# Side-chain requirements of a minibinder for an Actinophytocola anti-sigma factor antagonist

The target was an anti-sigma factor antagonist from Actinophytocola.

Target sequence: MADALRRRPLLDVGVRPVGDGVALVTVSGEVDIATVPSLRAVLLPQAADHAVRLLVCDLSRVTFFGCSGVTALLDANAALTARGARLRLVAQTHAVLRPLAVTGMLSVLPVSSDVRGTLF

Starting minibinder sequence: MKRIYESKIVGPNIEISIEAKSEKEFKKKMKKAKKKLKKKLPKKNVKEVEKAVKKFLKHTKLFPGAELASRLRLPEIGLIVDFESYPEED

Co-folded model of the target and the binder:
């Protein structure tokens, strides 16, 4: 009984259209080796969707972001930029910013501290 | 470039720490850890650890100058496997 309530998902990924070719992906929890397939299952179809001109990935609720997450973002970015679309990230925490910084990805992936600044 | 490889495996009656100064040494120590895990975990979970090791090592080649961290967390069996790797300075 109590054990079932303790088995919530480690990663939650949502997606919604915002209009004008903008899609918002929201991510909460831990992006690790076991959970990154769930992130990719949402992120990559959005990156391949020709109706999406701007994909905003909000990582502000992510509590662990491993190198599997970095490669998932790079794959999405490559798919978007290949067709003239863009990827923007929202992140403020050390848990996300440090992996991006140490892999050199802050110079490649535009990052904002506020989702409102990325929706245009 | 020479890299340090570290892993910590924690679970019920499981605590294994690995430190290695090469990928080859890391794989060898991880094989020993896998033998211990096979005695305590279902086969499918040991295979998940094996896949996680391979994916982590692939990432260390993709970002050879970077400090990298990765994790496999399997809450149903209470297992956490952390990986870290970073370049050895000189």
């Amino acid at each position: 009984m109590a054990d079932a309530l303790r088995r919530r998902p480690l990663l939650d990924v949502g997606v919604r259209p915002v209009g004008d070719g903008v899609a918002l992906v929201t991510v909460s929890g831990e992006v690790d080796i076991a959970t990154v397939p769930s992130l990719r299952a949402v992120l990559l179809p959005q990156a391949a969707d020709h109706a999406v001109r701007l994909l905003v990935c909000d990582l502000s609720r992510v509590t662990f972001f491993g190198c599997s997450g970095v490669t998932a973002l790079l794959d999405a970015n490559a798919a978007l930029t290949a067709r003239g679309a863009r990827l923007r990230l929202v992140a403020q925490t050390h848990a996300v910013l440090r992996p991006l910084a140490v892999t050199g990805m802050l110079s490649v992936l535009p990052v904002s501290s506020d989702v409102r600044g990325t929706l245009f | 470039m020479k890299r340090i490889y570290e892993s910590k495996i924690v679970g019920p009656n499981i605590e294994i720490s690995i430190e290695a100064k090469s990928e080859k040494e890391f794989k060898k120590k991880m094989k020993k850890a896998k033998k211990k895990l096979k005695k305590k975990l279902p086969k499918k979970n040991v295979k998940e650890v094996e896949k996680a090791v391979k994916k982590f090592l692939k990432h260390t080649k993709l970002f050879p100058g970077a400090e990298l961290a990765s994790r496999l967390r399997l809450p149903e069996i209470g297992l956490i496997v952390d990986f870290e790797s970073y370049p050895e300075e000189d």

All structures described here, and every gain, loss or absence of change, were computed rather than measured.

## The binder loop preceding strand 3

The first candidate, A66->M, was far inferior by the score to the reference, meaning the best design so far, here the starting sequence. The binder's A66 had only grazed the target's V102 and T103, and with methionine the complex could not be modelled reliably. The loop may have had too little room for a long side chain.

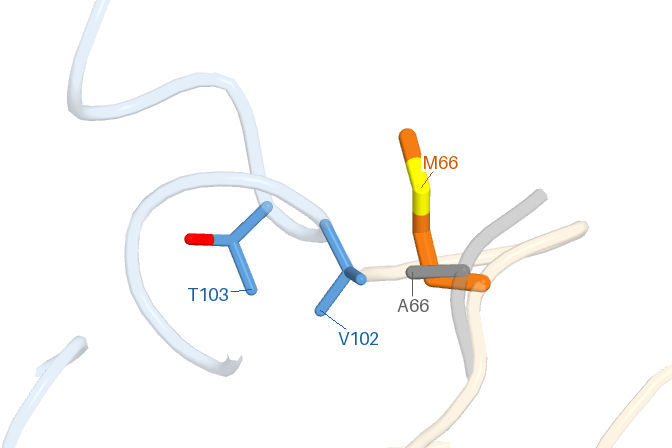
The A66->M edit beside target V102 and T103, with the old side chain gray, the new one orange and target residues blue. Here and below, any dashes link polar atoms that lie close in one sampled model; some don't hold up in repeat predictions, and the text doesn't count them.

For E67->K, the predicted effect was negative. The binder's E67 had formed a salt bridge with R98 on a target helix, and the lysine variant yielded no trustworthy placement. Reversing the charge presumably turned attraction into repulsion.

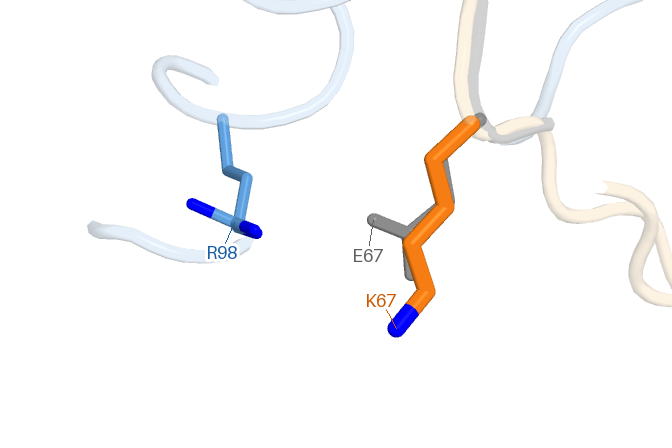
The E67->K edit with target R98.

F63->R was predicted to be strongly deleterious. The binder's phenylalanine had rested against target T71, L74 and T103, whereas the arginine left the binding geometry uncertain. A flexible, charged side chain was probably a poor substitute for a ring on this leucine and threonine surface.

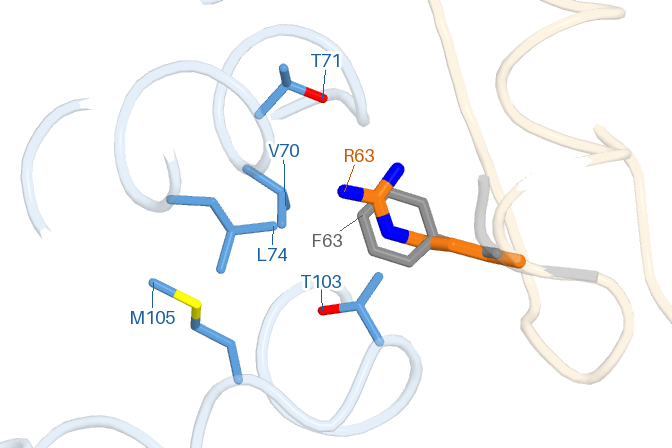
The F63->R edit with target V70, T71, L74, T103 and M105.

## Strand 3 and the face of helix 2

Predicted affinity increased with A69->I. In binder strand 3, A69 had made a backbone-to-backbone hydrogen bond with target C67. Isoleucine preserved that bond and added packing against target F64. The extra nonpolar contact was the likely benefit, perhaps helped by the preference of β-branched residues for strands. This candidate became the reference.

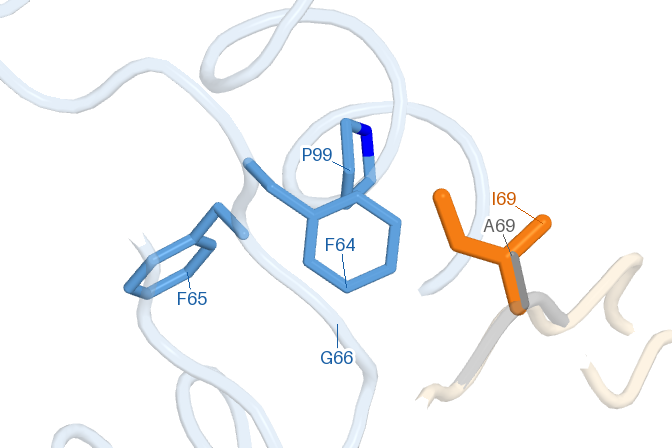
The A69->I edit with target F64, F65, G66 and P99.

With A52->M, predicted affinity decreased sharply. The alanine, in binder helix 2, had lain against target I33, and no dependable complex was obtained with methionine. As both residues are nonpolar, crowding was a more plausible cause than chemical mismatch.

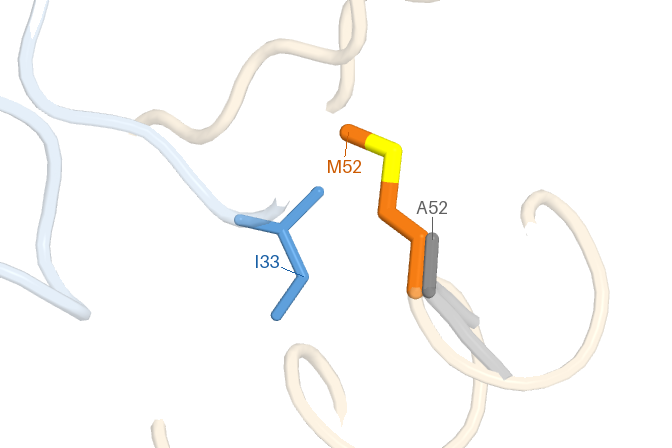
The A52->M edit with target I33.

The candidate carrying H59->A was markedly inferior by the score. From helix 2, the binder's histidine had reached target C67, S68 and T71, but alanine retained contact with C67 alone. Removing the ring apparently left part of this target helix uncovered.

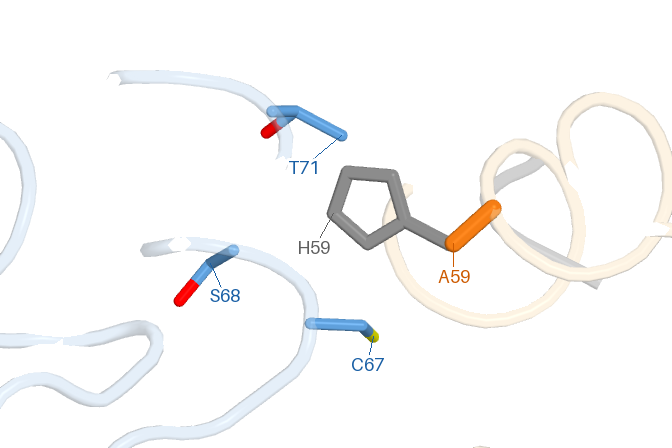
The H59->A edit with target C67, S68 and T71.

## Side chains along strand 3

L72->D was predicted to be deleterious. The binder's leucine had packed against target I33 and A34, while aspartate kept only I33. Elsewhere, binder F63 lost its contact with target L74, and binder R73 lost its hydrogen bond to target D32. A short, charged group probably suited this nonpolar stretch of the target loop poorly.

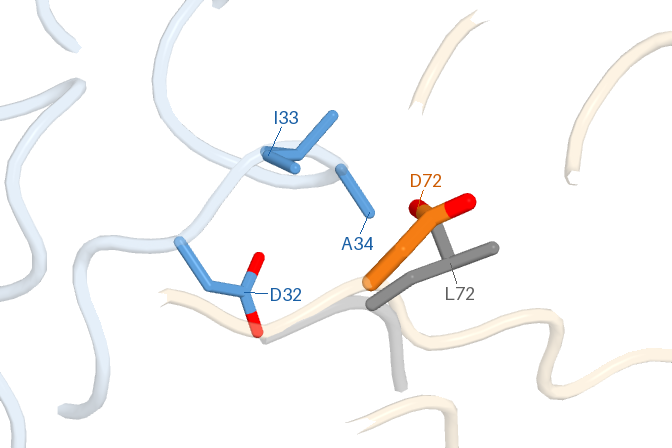
The L72->D edit with target D32, I33 and A34.

The predicted effect of S70->W was strongly negative. The binder's serine had made only marginal contact with target I33, F64 and C67, and the tryptophan variant could not be positioned with confidence. The space between these residues was probably too narrow for an indole ring.

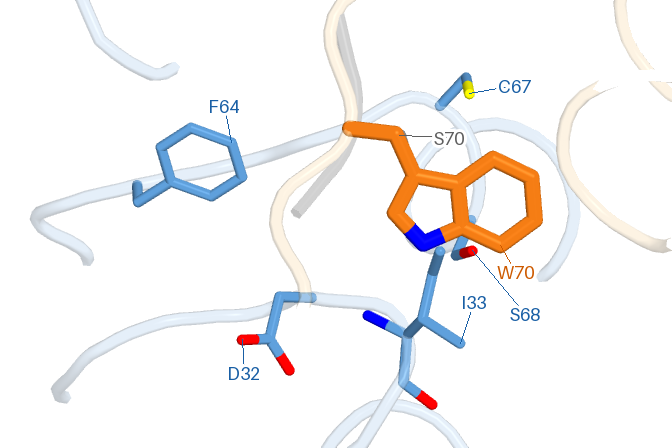
The S70->W edit, superimposed on the earlier design's pose, with target D32, I33, F64, C67 and S68.

Predicted affinity decreased with L68->A. The binder's leucine had brushed target C67 and T103, and alanine brushed only C67. Other contacts also disappeared: binder H59 with target S68, binder F63 with target T71, and the hydrogen bond from binder R73 to target D32. L68 may therefore have mattered chiefly by holding the surrounding binder structure in place.

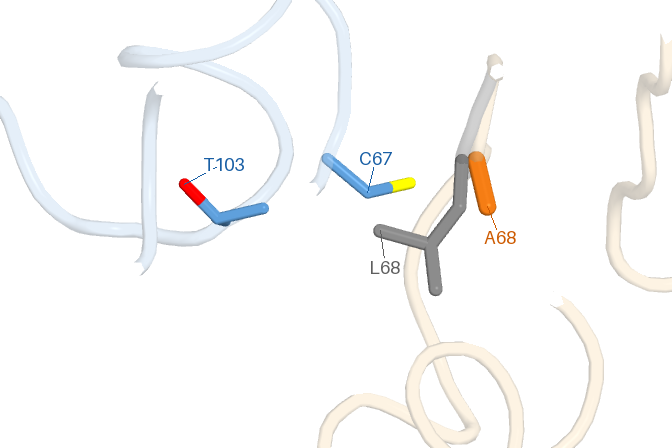
The L68->A edit with target C67 and T103.

## Binder residues facing target T71

The L62->E candidate was inferior by the score. At this position in binder helix 2, leucine and glutamate alike made only glancing contact with target T71, but the neighbouring F63 ceased to pack against that threonine. The penalty may have been indirect, with the new charge unsettling the adjacent ring.

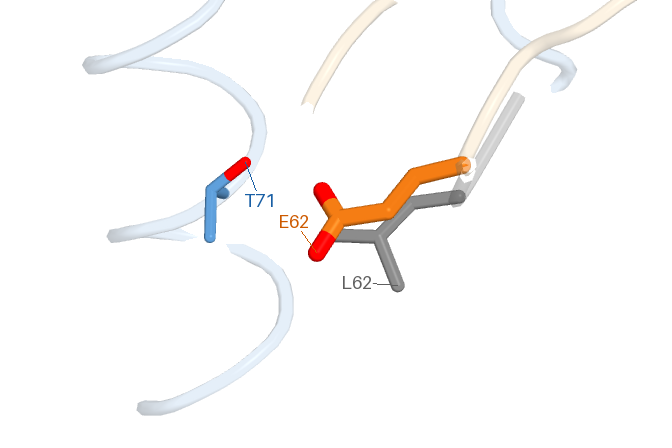
The L62->E edit with target T71.

F63->L produced a large decrease in predicted affinity. Where the binder's phenylalanine had packed against target T71, L74 and T103, leucine merely skimmed T71 and L74. A new hydrogen bond between binder H59 and target T71 did not compensate. Together with the arginine result, this suggested that the position needed the breadth of the aromatic ring, and that hydrophobicity alone was insufficient.

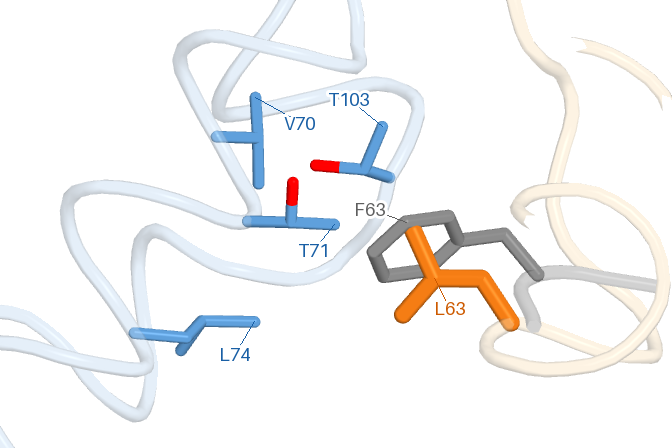
The F63->L edit with target V70, T71, L74 and T103.

## The target's E30–A34 loop and the V102–T103 patch

R71->Q was predicted to be highly deleterious. In strand 3, the binder's arginine had formed a salt bridge with target E30, packed against D32 and F64, and hydrogen-bonded backbone to backbone with I33. The glutamine variant gave no credible arrangement of the complex. Glutamine could in principle keep the backbone bond, so the loss of charge and reach beside an acidic loop was the likelier explanation.

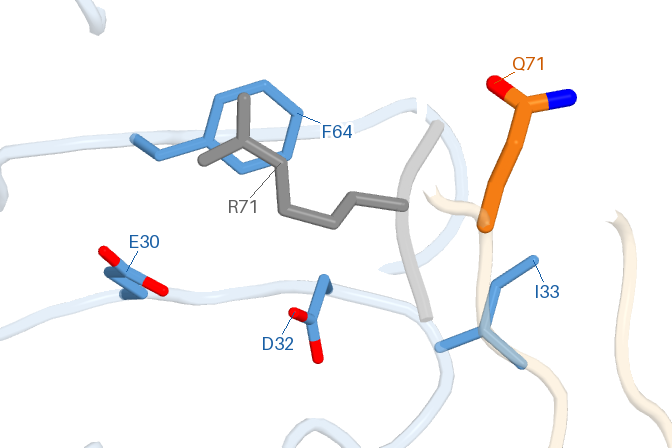
The R71->Q edit with target E30, D32, I33 and F64.

A66->S was predicted to be neutral. In the current reference, the binder's alanine packed against target T103, and serine exchanged this contact for a hydrogen bond to the backbone of target V102. Set beside the methionine result, this implied that small size mattered more here than polarity. The reference kept alanine.

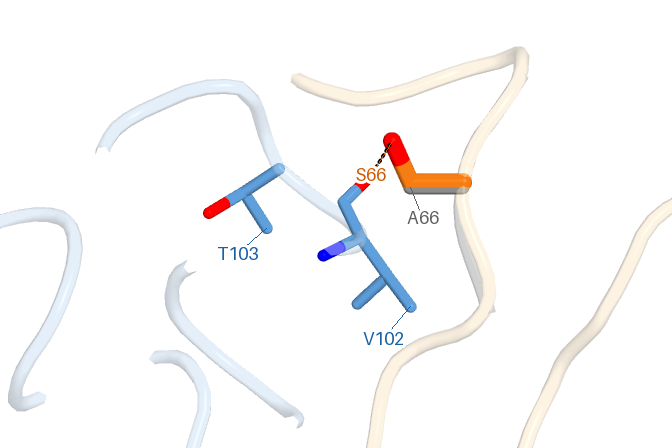
The A66->S edit with target V102 and T103.

For A52->H, the predicted effect was strongly negative. Histidine still packed against target I33, as alanine had, and binder K55 and F56 gained contacts with target I33 and C67, respectively. However, binder F83, in strand 4, lost its contact with I33. These shifts did not readily explain so large a penalty, although the results for both methionine and histidine were consistent with a size limit at position 52.

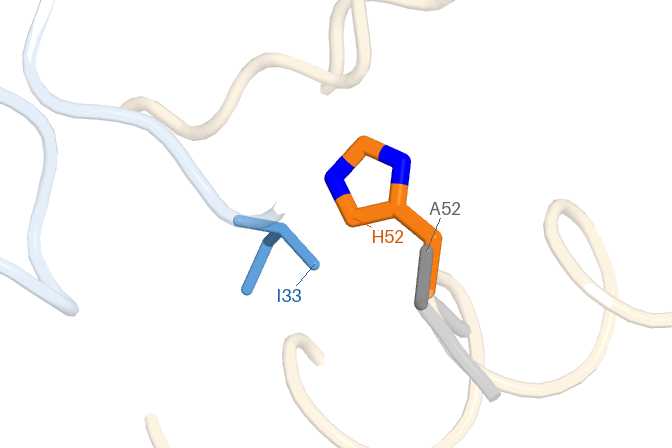
The A52->H edit with target I33.

## Polar contacts around target I33

With S70->D, predicted affinity increased greatly. The binder's serine had scarcely engaged target I33, F64 and C67. Aspartate formed hydrogen bonds with the backbones of target I33 and S68 and with the S68 side chain, and it packed against I33, G66 and C67. Binder F56 also gained contact with target C67, and binder R71 went from packing against target D32 to forming a salt bridge with it, although binder F63 lost contact with target T71.

A carboxylate is a good acceptor for backbone NH groups and hydroxyls. Aspartate was probably long enough to link the target's loop and helix, yet compact enough to fit where tryptophan apparently could not. This candidate, which retained I69, became the reference.

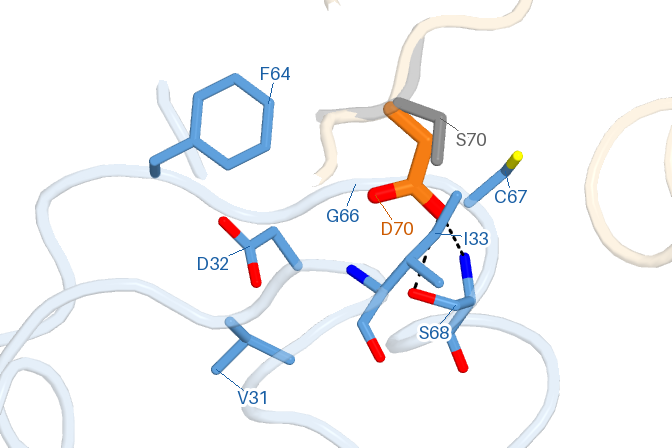
The S70->D edit with target V31, D32, I33, F64, G66, C67 and S68.

The R71->P candidate was far inferior by the score. The binder's arginine now formed salt bridges with target E30 and D32, alongside its F64 contact and backbone bond to I33. With proline, the prediction no longer settled on a reliable complex. Like glutamine, proline removed the positive charge, and its lack of a backbone NH and poor fit in strands may have added to the cost.

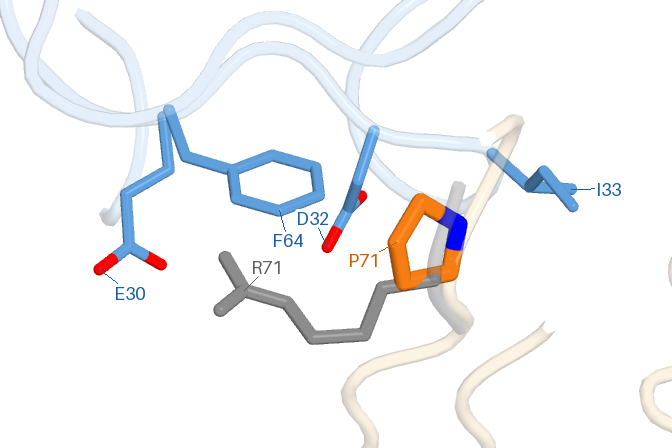
The R71->P edit, superimposed on the earlier design's pose, with target E30, D32, I33 and F64.

Predicted affinity was essentially unchanged by R73->Q. The binder's arginine had packed against target L10 and formed a salt bridge with E30, while glutamine kept the L10 contact and hydrogen-bonded to E30 and D32. Binder F63 regained contact with target T71, and binder R71 reverted from a salt bridge to packing against target D32. These exchanges seemed to balance, suggesting that charge mattered less at position 73 than at 71. The reference retained arginine.

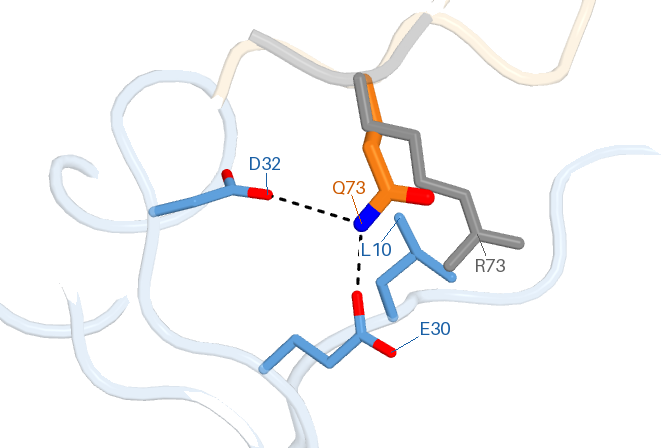
The R73->Q edit with target L10, E30 and D32.

The predicted effect of K55->R was negligible. Both side chains, projecting from binder helix 2, only grazed target I33, and a new contact between binder L72 and I33 brought no evident benefit. A conservative edit at the margin of the interface was apparently tolerated, and it was not carried forward.

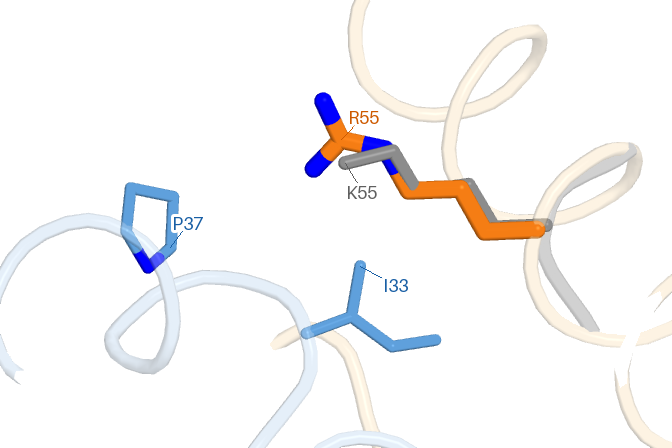
The K55->R edit with target I33 and P37.

## The complete interface

The best design overall combined A69->I and S70->D. It was far superior to the starting sequence by the score, and its interface was predicted with confidence.

Final minibinder sequence: MKRIYESKIVGPNIEISIEAKSEKEFKKKMKKAKKKLKKKLPKKNVKEVEKAVKKFLKHTKLFPGAELIDRLRLPEIGLIVDFESYPEED

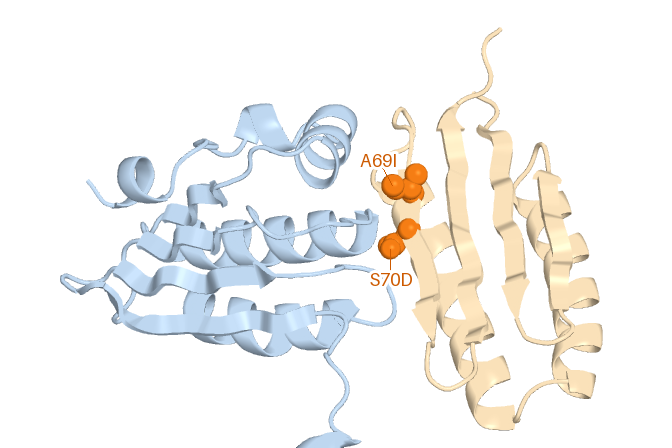
The whole final complex, with the target pale blue, the binder pale orange and the side chains that differ from the start as orange spheres.

The predictions favored a binder anchored by strand 3, with backbone hydrogen bonds from positions 69 and 71 to target C67 and I33. Along this strand they preferred isoleucine at 69 against target F64, aspartate at 70 to bond with target I33 and S68, and arginine at 71 to pair with target E30 and D32. Leucine was favored at 72, beside target A34, and at 68, probably as support.

Around the strand, the predictions favored alanine at binder position 52 against target I33, histidine at 59 over target C67, S68 and T71, and leucine at 62. In the binder loop they preferred phenylalanine at 63 against target T103, a small residue at 66, and glutamate at 67 opposite target R98. Position 73 tolerated arginine or glutamine, and position 55 lysine or arginine.

The changes to avoid, by these predictions, were bulky side chains at 52, 66 and 70, truncation at 59 or 68, and acidic residues at 62 or 72. Reversing the charge at 67 was also disfavored, as was giving up the aromatic ring at 63 or the arginine at 71.